# Replacements in an antibody Fv directed at an Immunity 7 family protein

The starting design is an antibody Fv for which no reliable position on the target can be modelled. The target is an Immunity 7 family protein from an unclassified Streptomyces, possibly a single domain of it. All structures and changes in binding described here are predicted, not measured.

Target: MYEFHGWFGISEDPYEDDAQSLRSGVEELRARIGTVQWSSSCKVVLDVFNGLPVVTAAGQTNHKGYEAEQLDELVAYIARRFPGSWGLLHDRSDEGDLPNADNAFRVRVMRRGGESRSASIPSSRRAIR

Starting design: VH: DVQLQESGPGLVKPSQSLSLTCTVTGYSLTRRSKQNWIRQFPGNKLEWMGYIRSGGSTRYNPSLKSRISITRDTSKNQFFLQLNSVTTEDTATYYCAIEVGPNIYWGQGTLVTVSA VL: DIVLTQSPTIMSVSPGEKVTLTCSASSSVSKWLLYWYQQKPGSSPKVWIYSASTLTSGVPARFSGSGSGTSYSLTISSMEAEDAASYFCLQESSYPDTFGGGTKLELK

Predicted starting complex, target first:
């Protein structure tokens, strides 16, 4: 079993956004998310909440595989193209291939403006229940 | 039609600073883009040097660390490279490039030779 | 830094032959941020393929790109004289952006 939950607030710049540029970038991101063949047990979408573009992700699959890979790619894309973004992704696998025990989630954190952001697993985590 | 042109001295002495200008036509640097510098060494190896974004933030290749500065003047539609304390190893063809969505537009490149 | 290894460094190919160029990454890269460039002598590099598999406008249909994770390839289904050039992969998935060392494709 693999499960994930998270969200990312989308911003192009750590200090200031251009509204027209952000809208164009958000539409590109929505289109790229739409190219992924997400399982029917998963929902990964870009919505706008009170003027804030937000990627929300939630799902559960029988095995860790395709969705975990696509989430890694999505995180890398957001970090590279939208460096003002921030948020969290929690995931967990009962197959013993993630850090932390079966009774905890791995927490991946996206931080605004950090030069060390990457698609790879963060070096430190905090479990969230 | 977006066009980029590099300009600056073709010869720089060791320990001095290399300064280049990229002049952009057909696209305003106040609009969303990343303004990059890339160099190509003798032997064809390419190195991304860094960029400045339309919002003013910069990101540099760690290999160049405190030697590099990328700045811009949006009123002139130009952006600039400064590379300090150059050595003969900095001899390369220097390109400016702008990223606009999925598109990238390159200048023609300018050879900079570092020689005593 | 992510190291992109391209092999072979030089490839000589007869007209009409299928060509496969490879790009190996030292760690996983997002295919959305994997590019191929073509460069002819005396010219600046040109984006040939973006997002690992999407051809830039004007690129002939005989070109294709594929891969994910650490293994990517560019394929020419039938070599033509104008395809002789140097080809570079680029990753923007992890800072800093890095290019592969390139493959020089020559017509035999």

Residues are numbered sequentially along each chain. Each candidate is built from and compared with the parent, the best design up to that point.

## 1. VL E92L

Glu92 lies in CDR-L3 and, with the parent unplaced, has no assignable contacts. The candidate ranks far higher and becomes the parent. The Fv now settles on the target, with Leu92 against Arg80, a helical target residue. Leucine probably suits the hydrocarbon stem of that arginine.

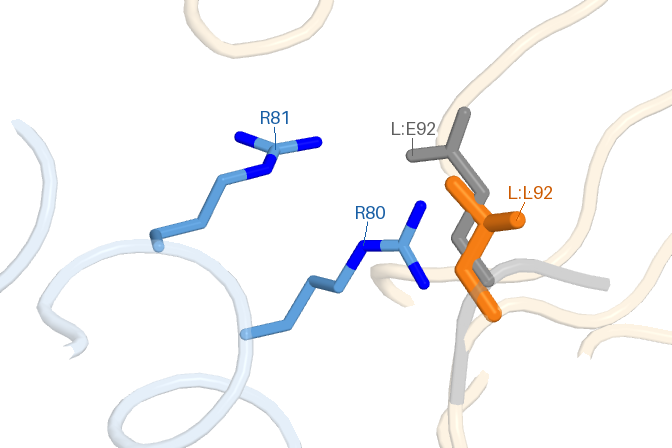
VL E92L near target Arg80 and Arg81, with the old side chain gray, the new one orange and target residues blue. Here and below, any dashes link polar atoms that lie close in one sampled model; a bond that most other predictions lack is treated as absent in the text.

## 2. VL L92A

This replacement shortens the leucine that rests on target Arg80. Predicted binding is much weaker, and Leu92 stays. The pose becomes uncertain, suggesting that removing glutamate is not enough and that the position needs nonpolar bulk.

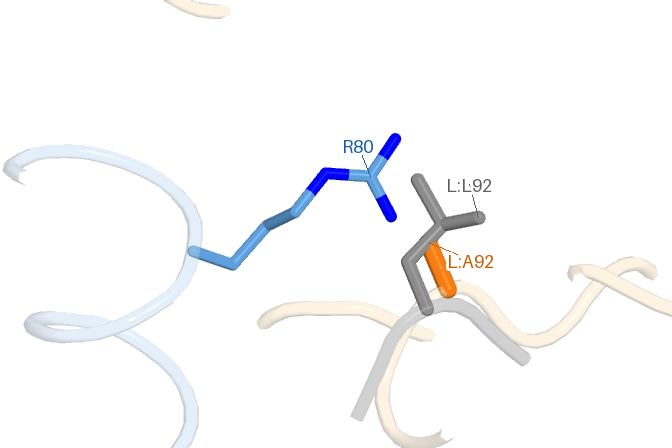
VL L92A beside target Arg80.

## 3. VH R32Q + VH R59L + VL L33K

VH Arg32 (CDR-H1) grazes target Glu12 and Ser21. VH Arg59 (CDR-H2) hydrogen-bonds to the Gly113 backbone and forms a salt bridge with Glu115, while VL Leu33 (CDR-L1) packs against Ala76, Tyr77 and Arg80. The candidate ranks far lower and is discarded. No dependable complex emerges. Losing the salt bridge or placing lysine near Arg80 could each be responsible.

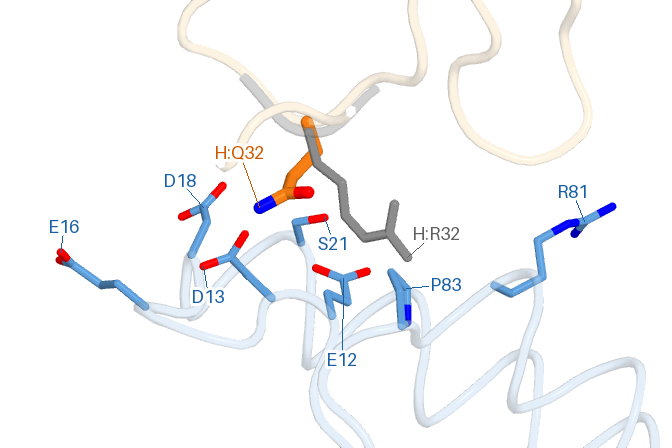
VH R32Q laid onto the parent's pose, near target Glu12, Asp13, Glu16 and Ser21.

## 4. VL L33M + VL L92R

Both leucines contact target Arg80, and Leu33 also meets Ala76 and Tyr77. The pair is expected to hurt binding greatly, so the parent stands. The Fv loses its defined position. An arginine at VL 92 may repel target Arg80, although the methionine's share is unknown.

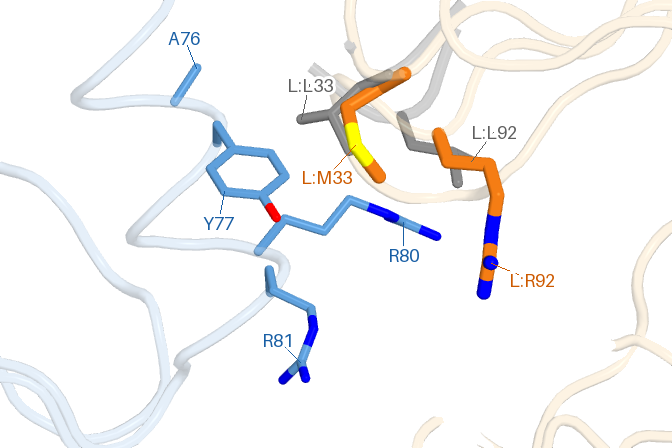
VL L33M + L92R with target Ala76, Tyr77, Arg80 and Arg81.

## 5. VH G55S + VL D97Y

VH Gly55 (CDR-H2) brushes target Tyr15, and VL Asp97 (CDR-L3) forms a salt bridge with Arg80. Predicted affinity is far lower, and neither replacement is kept. The model cannot place this candidate. Tyrosine's lack of negative charge is a plausible cause, though serine may also constrain the VH loop.

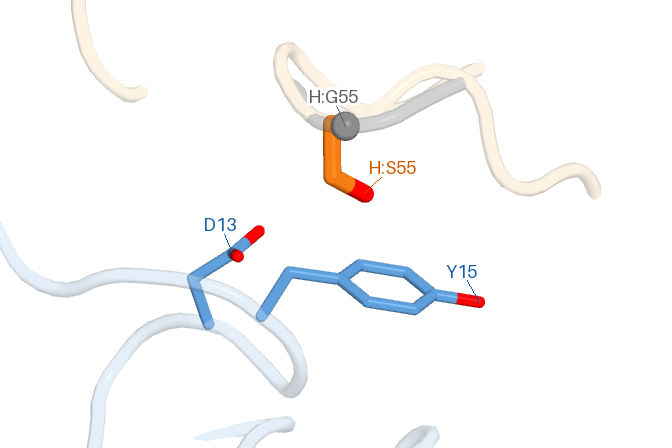
VH G55S laid onto the parent's pose, near target Asp13 and Tyr15.

## 6. VH R53K + VH S54R + VL L33F

In CDR-H2, Arg53 pairs with target Asp13 and packs on Pro14, while Ser54 only skims Asp13. VL Leu33 lies against Ala76, Tyr77 and Arg80. This combination ranks well below the parent and is dropped. Its placement is unreliable. Phenylalanine may crowd the target helix, but the VH replacements could also contribute.

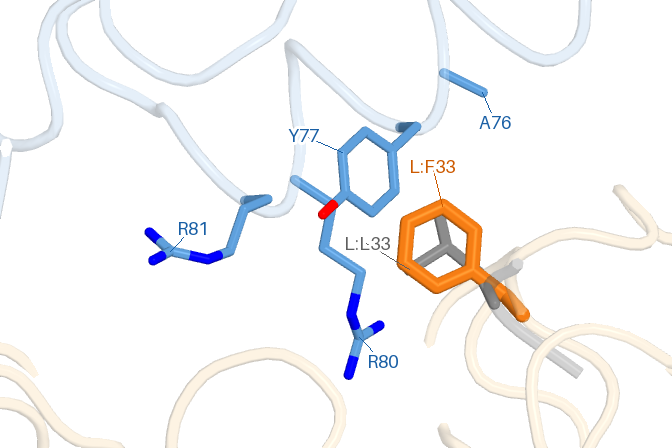
VL L33F with target Ala76, Tyr77, Arg80 and Arg81.

## 7. VH N36D + VH E99P

Asn36 (CDR-H1) lightly contacts target Arg80, with which Glu99 (CDR-H3) forms a salt bridge. Predicted binding weakens sharply, leaving the parent in place. No clear pose remains. Proline removes a charge partner and may distort the loop, and the added aspartate apparently cannot compensate.

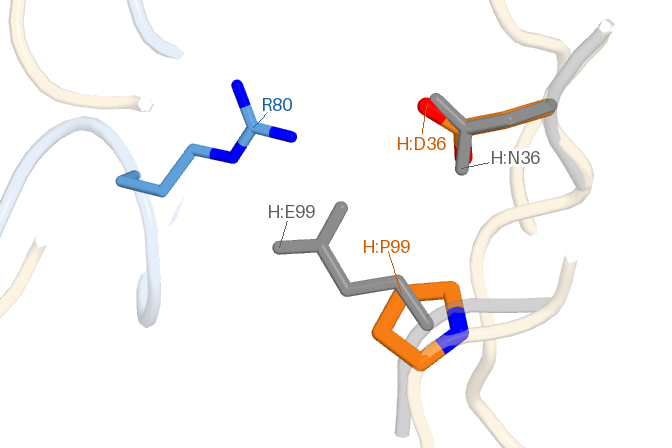
VH E99P + N36D laid onto the parent's pose, beside target Arg80.

## 8. VL D97F

Here the aspartate paired with target Arg80 is replaced alone. The candidate ranks far lower, and Asp97 is retained. As with tyrosine at this position, the complex is poorly defined. An aromatic ring can stack on arginine, but this site seems to need the small, charged side chain.

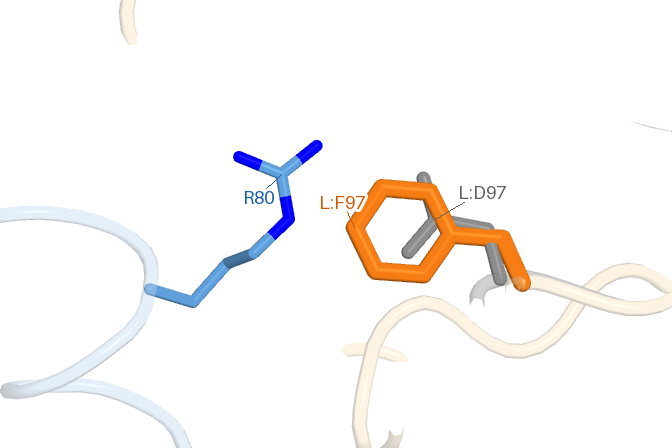
VL D97F beside target Arg80.

## 9. VH S54K + VH P102E + VL K31R

VH Ser54 skims target Asp13, and VH Pro102 (CDR-H3) rests on Arg81. VL Lys31 (CDR-L1) hydrogen-bonds to Gln70 and forms a salt bridge with Glu73. Predicted affinity is higher, and all three replacements pass into the new parent.

VH Glu102 forms a salt bridge with target Arg32, despite lying near the like-charged Glu28. VL Arg31 preserves the lysine's interactions and adds packing and a backbone hydrogen bond with Glu73, which VL Trp32 now also contacts. VH Lys54 only grazes Asp13 and Glu16. The added pairing and packing may explain the gain, but no replacement is isolated.

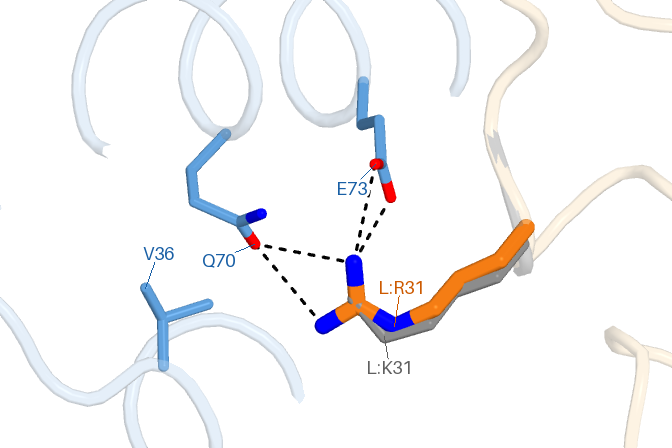
VL K31R with target Val36, Gln70 and Glu73.

## 10. VH Y51Q + VH E102W + VL L33M

VH Tyr51 (CDR-H2) makes marginal contact with target Arg80. VH Glu102 pairs with target Arg32 near Glu28, and VL Leu33 covers Ala76, Tyr77 and Arg80. Together the replacements are expected to hurt substantially, and none is adopted. The docking becomes uncertain. Tryptophan forfeits a salt bridge and adds bulk, but methionine at VL 33, present in another unplaced candidate, is also suspect.

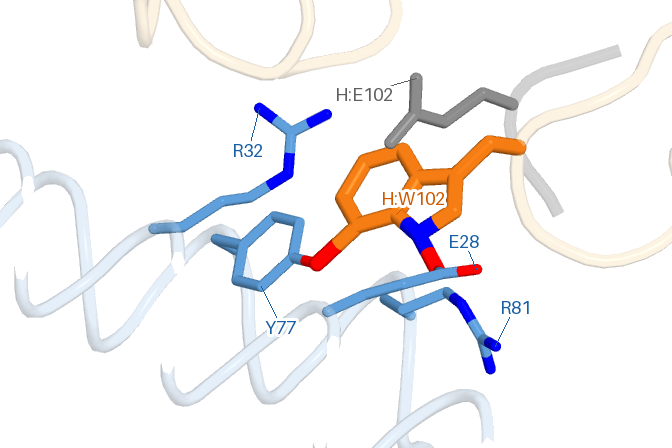
VH E102W with target Glu28, Arg32, Tyr77 and Arg81.

## 11. VH R53Y + VL L33Q

In this parent, VH Arg53 packs on target Pro14, and VL Leu33 on Ala76, Tyr77 and Arg80. The candidate ranks much lower and is set aside. It has no trustworthy pose. Polar glutamine may be a poor match for the surface that leucine covers, though the tyrosine's effect cannot be separated.

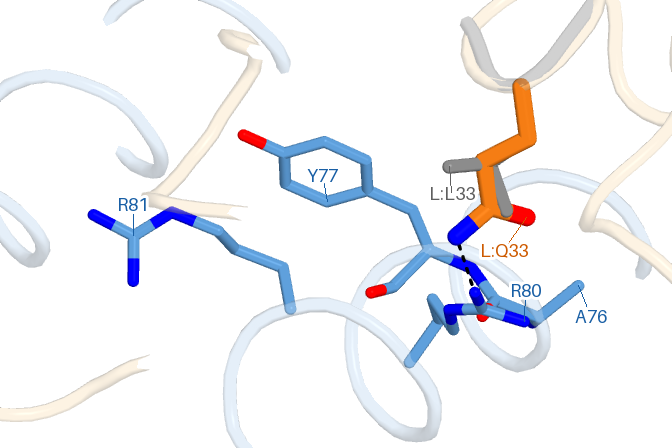
VL L33Q with target Ala76, Tyr77, Arg80 and Arg81.

## 12. VH K34R + VH R53Y

Lys34 (CDR-H1) packs against target Arg80 and hydrogen-bonds to its backbone, despite their like charges. Arg53 rests on Pro14. Predicted binding is stronger, making this candidate the parent.

Arg34 keeps the lysine's contacts. Tyr53 packs on both Pro14 and Pro83 and hydrogen-bonds to the Glu12 backbone, while VH Lys54 gains a salt bridge with Asp13. Target Arg81 loses a salt bridge with VH Glu99 and hydrogen bonds with VH Gly101 and VL Tyr35, and now lies near the like-charged VH Arg32. A better fit to the target's loops probably outweighs these costs. Tyrosine's presence here also points to L33Q as the likelier problem in candidate 11.

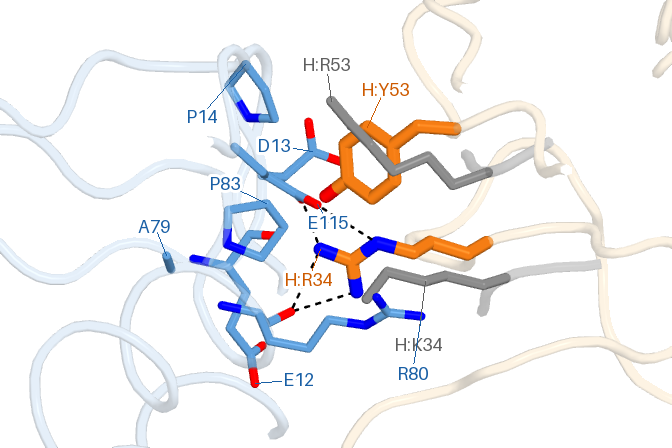
VH R53Y + K34R with target Glu12, Asp13, Pro14, Arg80 and Pro83.

## 13. VH R34F + VL R31K

VH Arg34 packs on target Arg80 and bonds to its backbone. VL Arg31 hydrogen-bonds to Gln70 and holds Glu73 by a salt bridge and a backbone hydrogen bond. Predicted affinity falls steeply, so both arginines stay.

Phe34 packs on Arg81 and Pro83 instead of Arg80. Lys31 still pairs with Glu73 but lacks the arginine's hydrogen bonds. The VH Lys54 salt bridge to Asp13 and a VL Ser30 hydrogen bond to the Glu73 backbone also disappear. The bonds to Arg81 return, suggesting that they matter less than those lost.

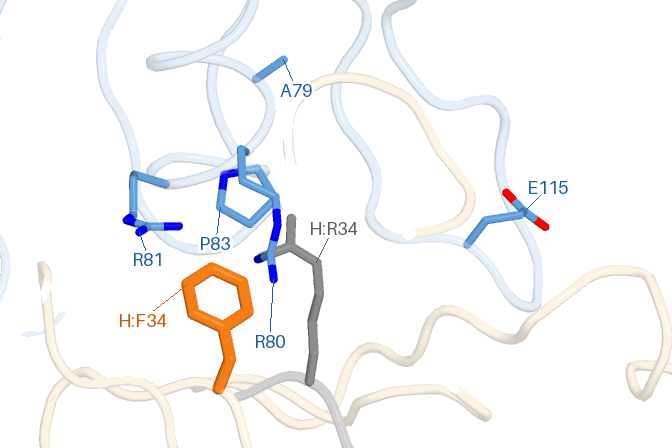
VH R34F with target Ala79, Arg80, Arg81, Pro83 and Glu115.

## 14. VH Y51V + VH S57A + VL S30D

In CDR-H2, Tyr51 grazes target Arg80 and Glu115, and Ser57 grazes Gly113. VL Ser30 (CDR-L1) packs on Glu73 and hydrogen-bonds to its backbone. The candidate ranks far below the parent, which is kept. The model finds no settled arrangement. Aspartate may repel Glu73, and the smaller VH side chains may support their loop less well.

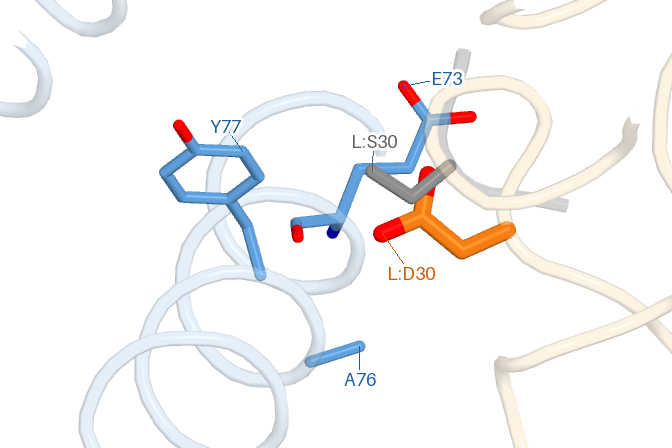
VL S30D with target Glu73, Ala76 and Tyr77.

## The best design and what the target favors

Candidate 12 is the best overall and ranks far above the start, with a confidently modelled interface. It carries VH K34R + S54K + R53Y + P102E and VL K31R + E92L.

Final design: VH: DVQLQESGPGLVKPSQSLSLTCTVTGYSLTRRSRQNWIRQFPGNKLEWMGYIYKGGSTRYNPSLKSRISITRDTSKNQFFLQLNSVTTEDTATYYCAIEVGENIYWGQGTLVTVSA VL: DIVLTQSPTIMSVSPGEKVTLTCSASSSVSRWLLYWYQQKPGSSPKVWIYSASTLTSGVPARFSGSGSGTSYSLTISSMEAEDAASYFCLQLSSYPDTFGGGTKLELK

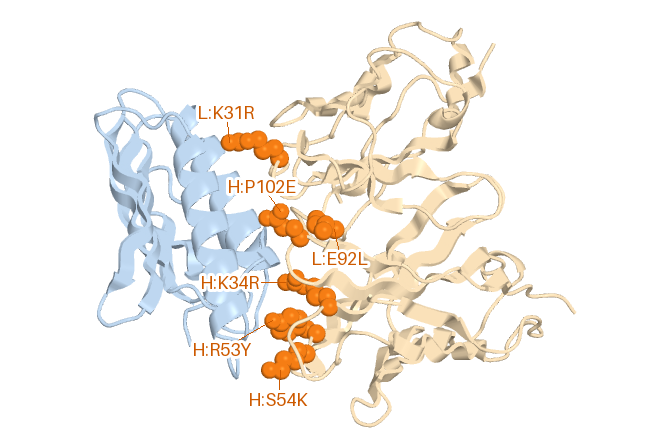
The final complex, with the target pale blue, the binder pale orange and side chains that differ from the start as orange spheres.

The predictions favor a binder organized around target Arg80. Leucine at VL 92 packs against it and aspartate at VL 97 pairs with its charge, the two preferences supported by single replacements. VH Glu99 adds a salt bridge, and VH Arg34 bonds to its backbone. Along the same helix, the favored design has leucine at VL 33, tryptophan at VL 32 against Leu74 and Tyr77, and serine and arginine at VL 30 and 31 facing Glu73.

Farther out, glutamate at VH 102 complements target Arg32. On the acidic loop, VH Arg32 pairs with Glu12 and VH Lys54 with Asp13, while a tyrosine ring at VH 53 spans Pro14 and Pro83.

The models argue most directly against alanine or glutamate at VL 92 and an aromatic residue at VL 97. On the weaker evidence of combined replacements, they also disfavor altering VL Leu33, removing the acids at VH 99 and 102, putting phenylalanine at VH 34, or placing an acid next to target Glu73.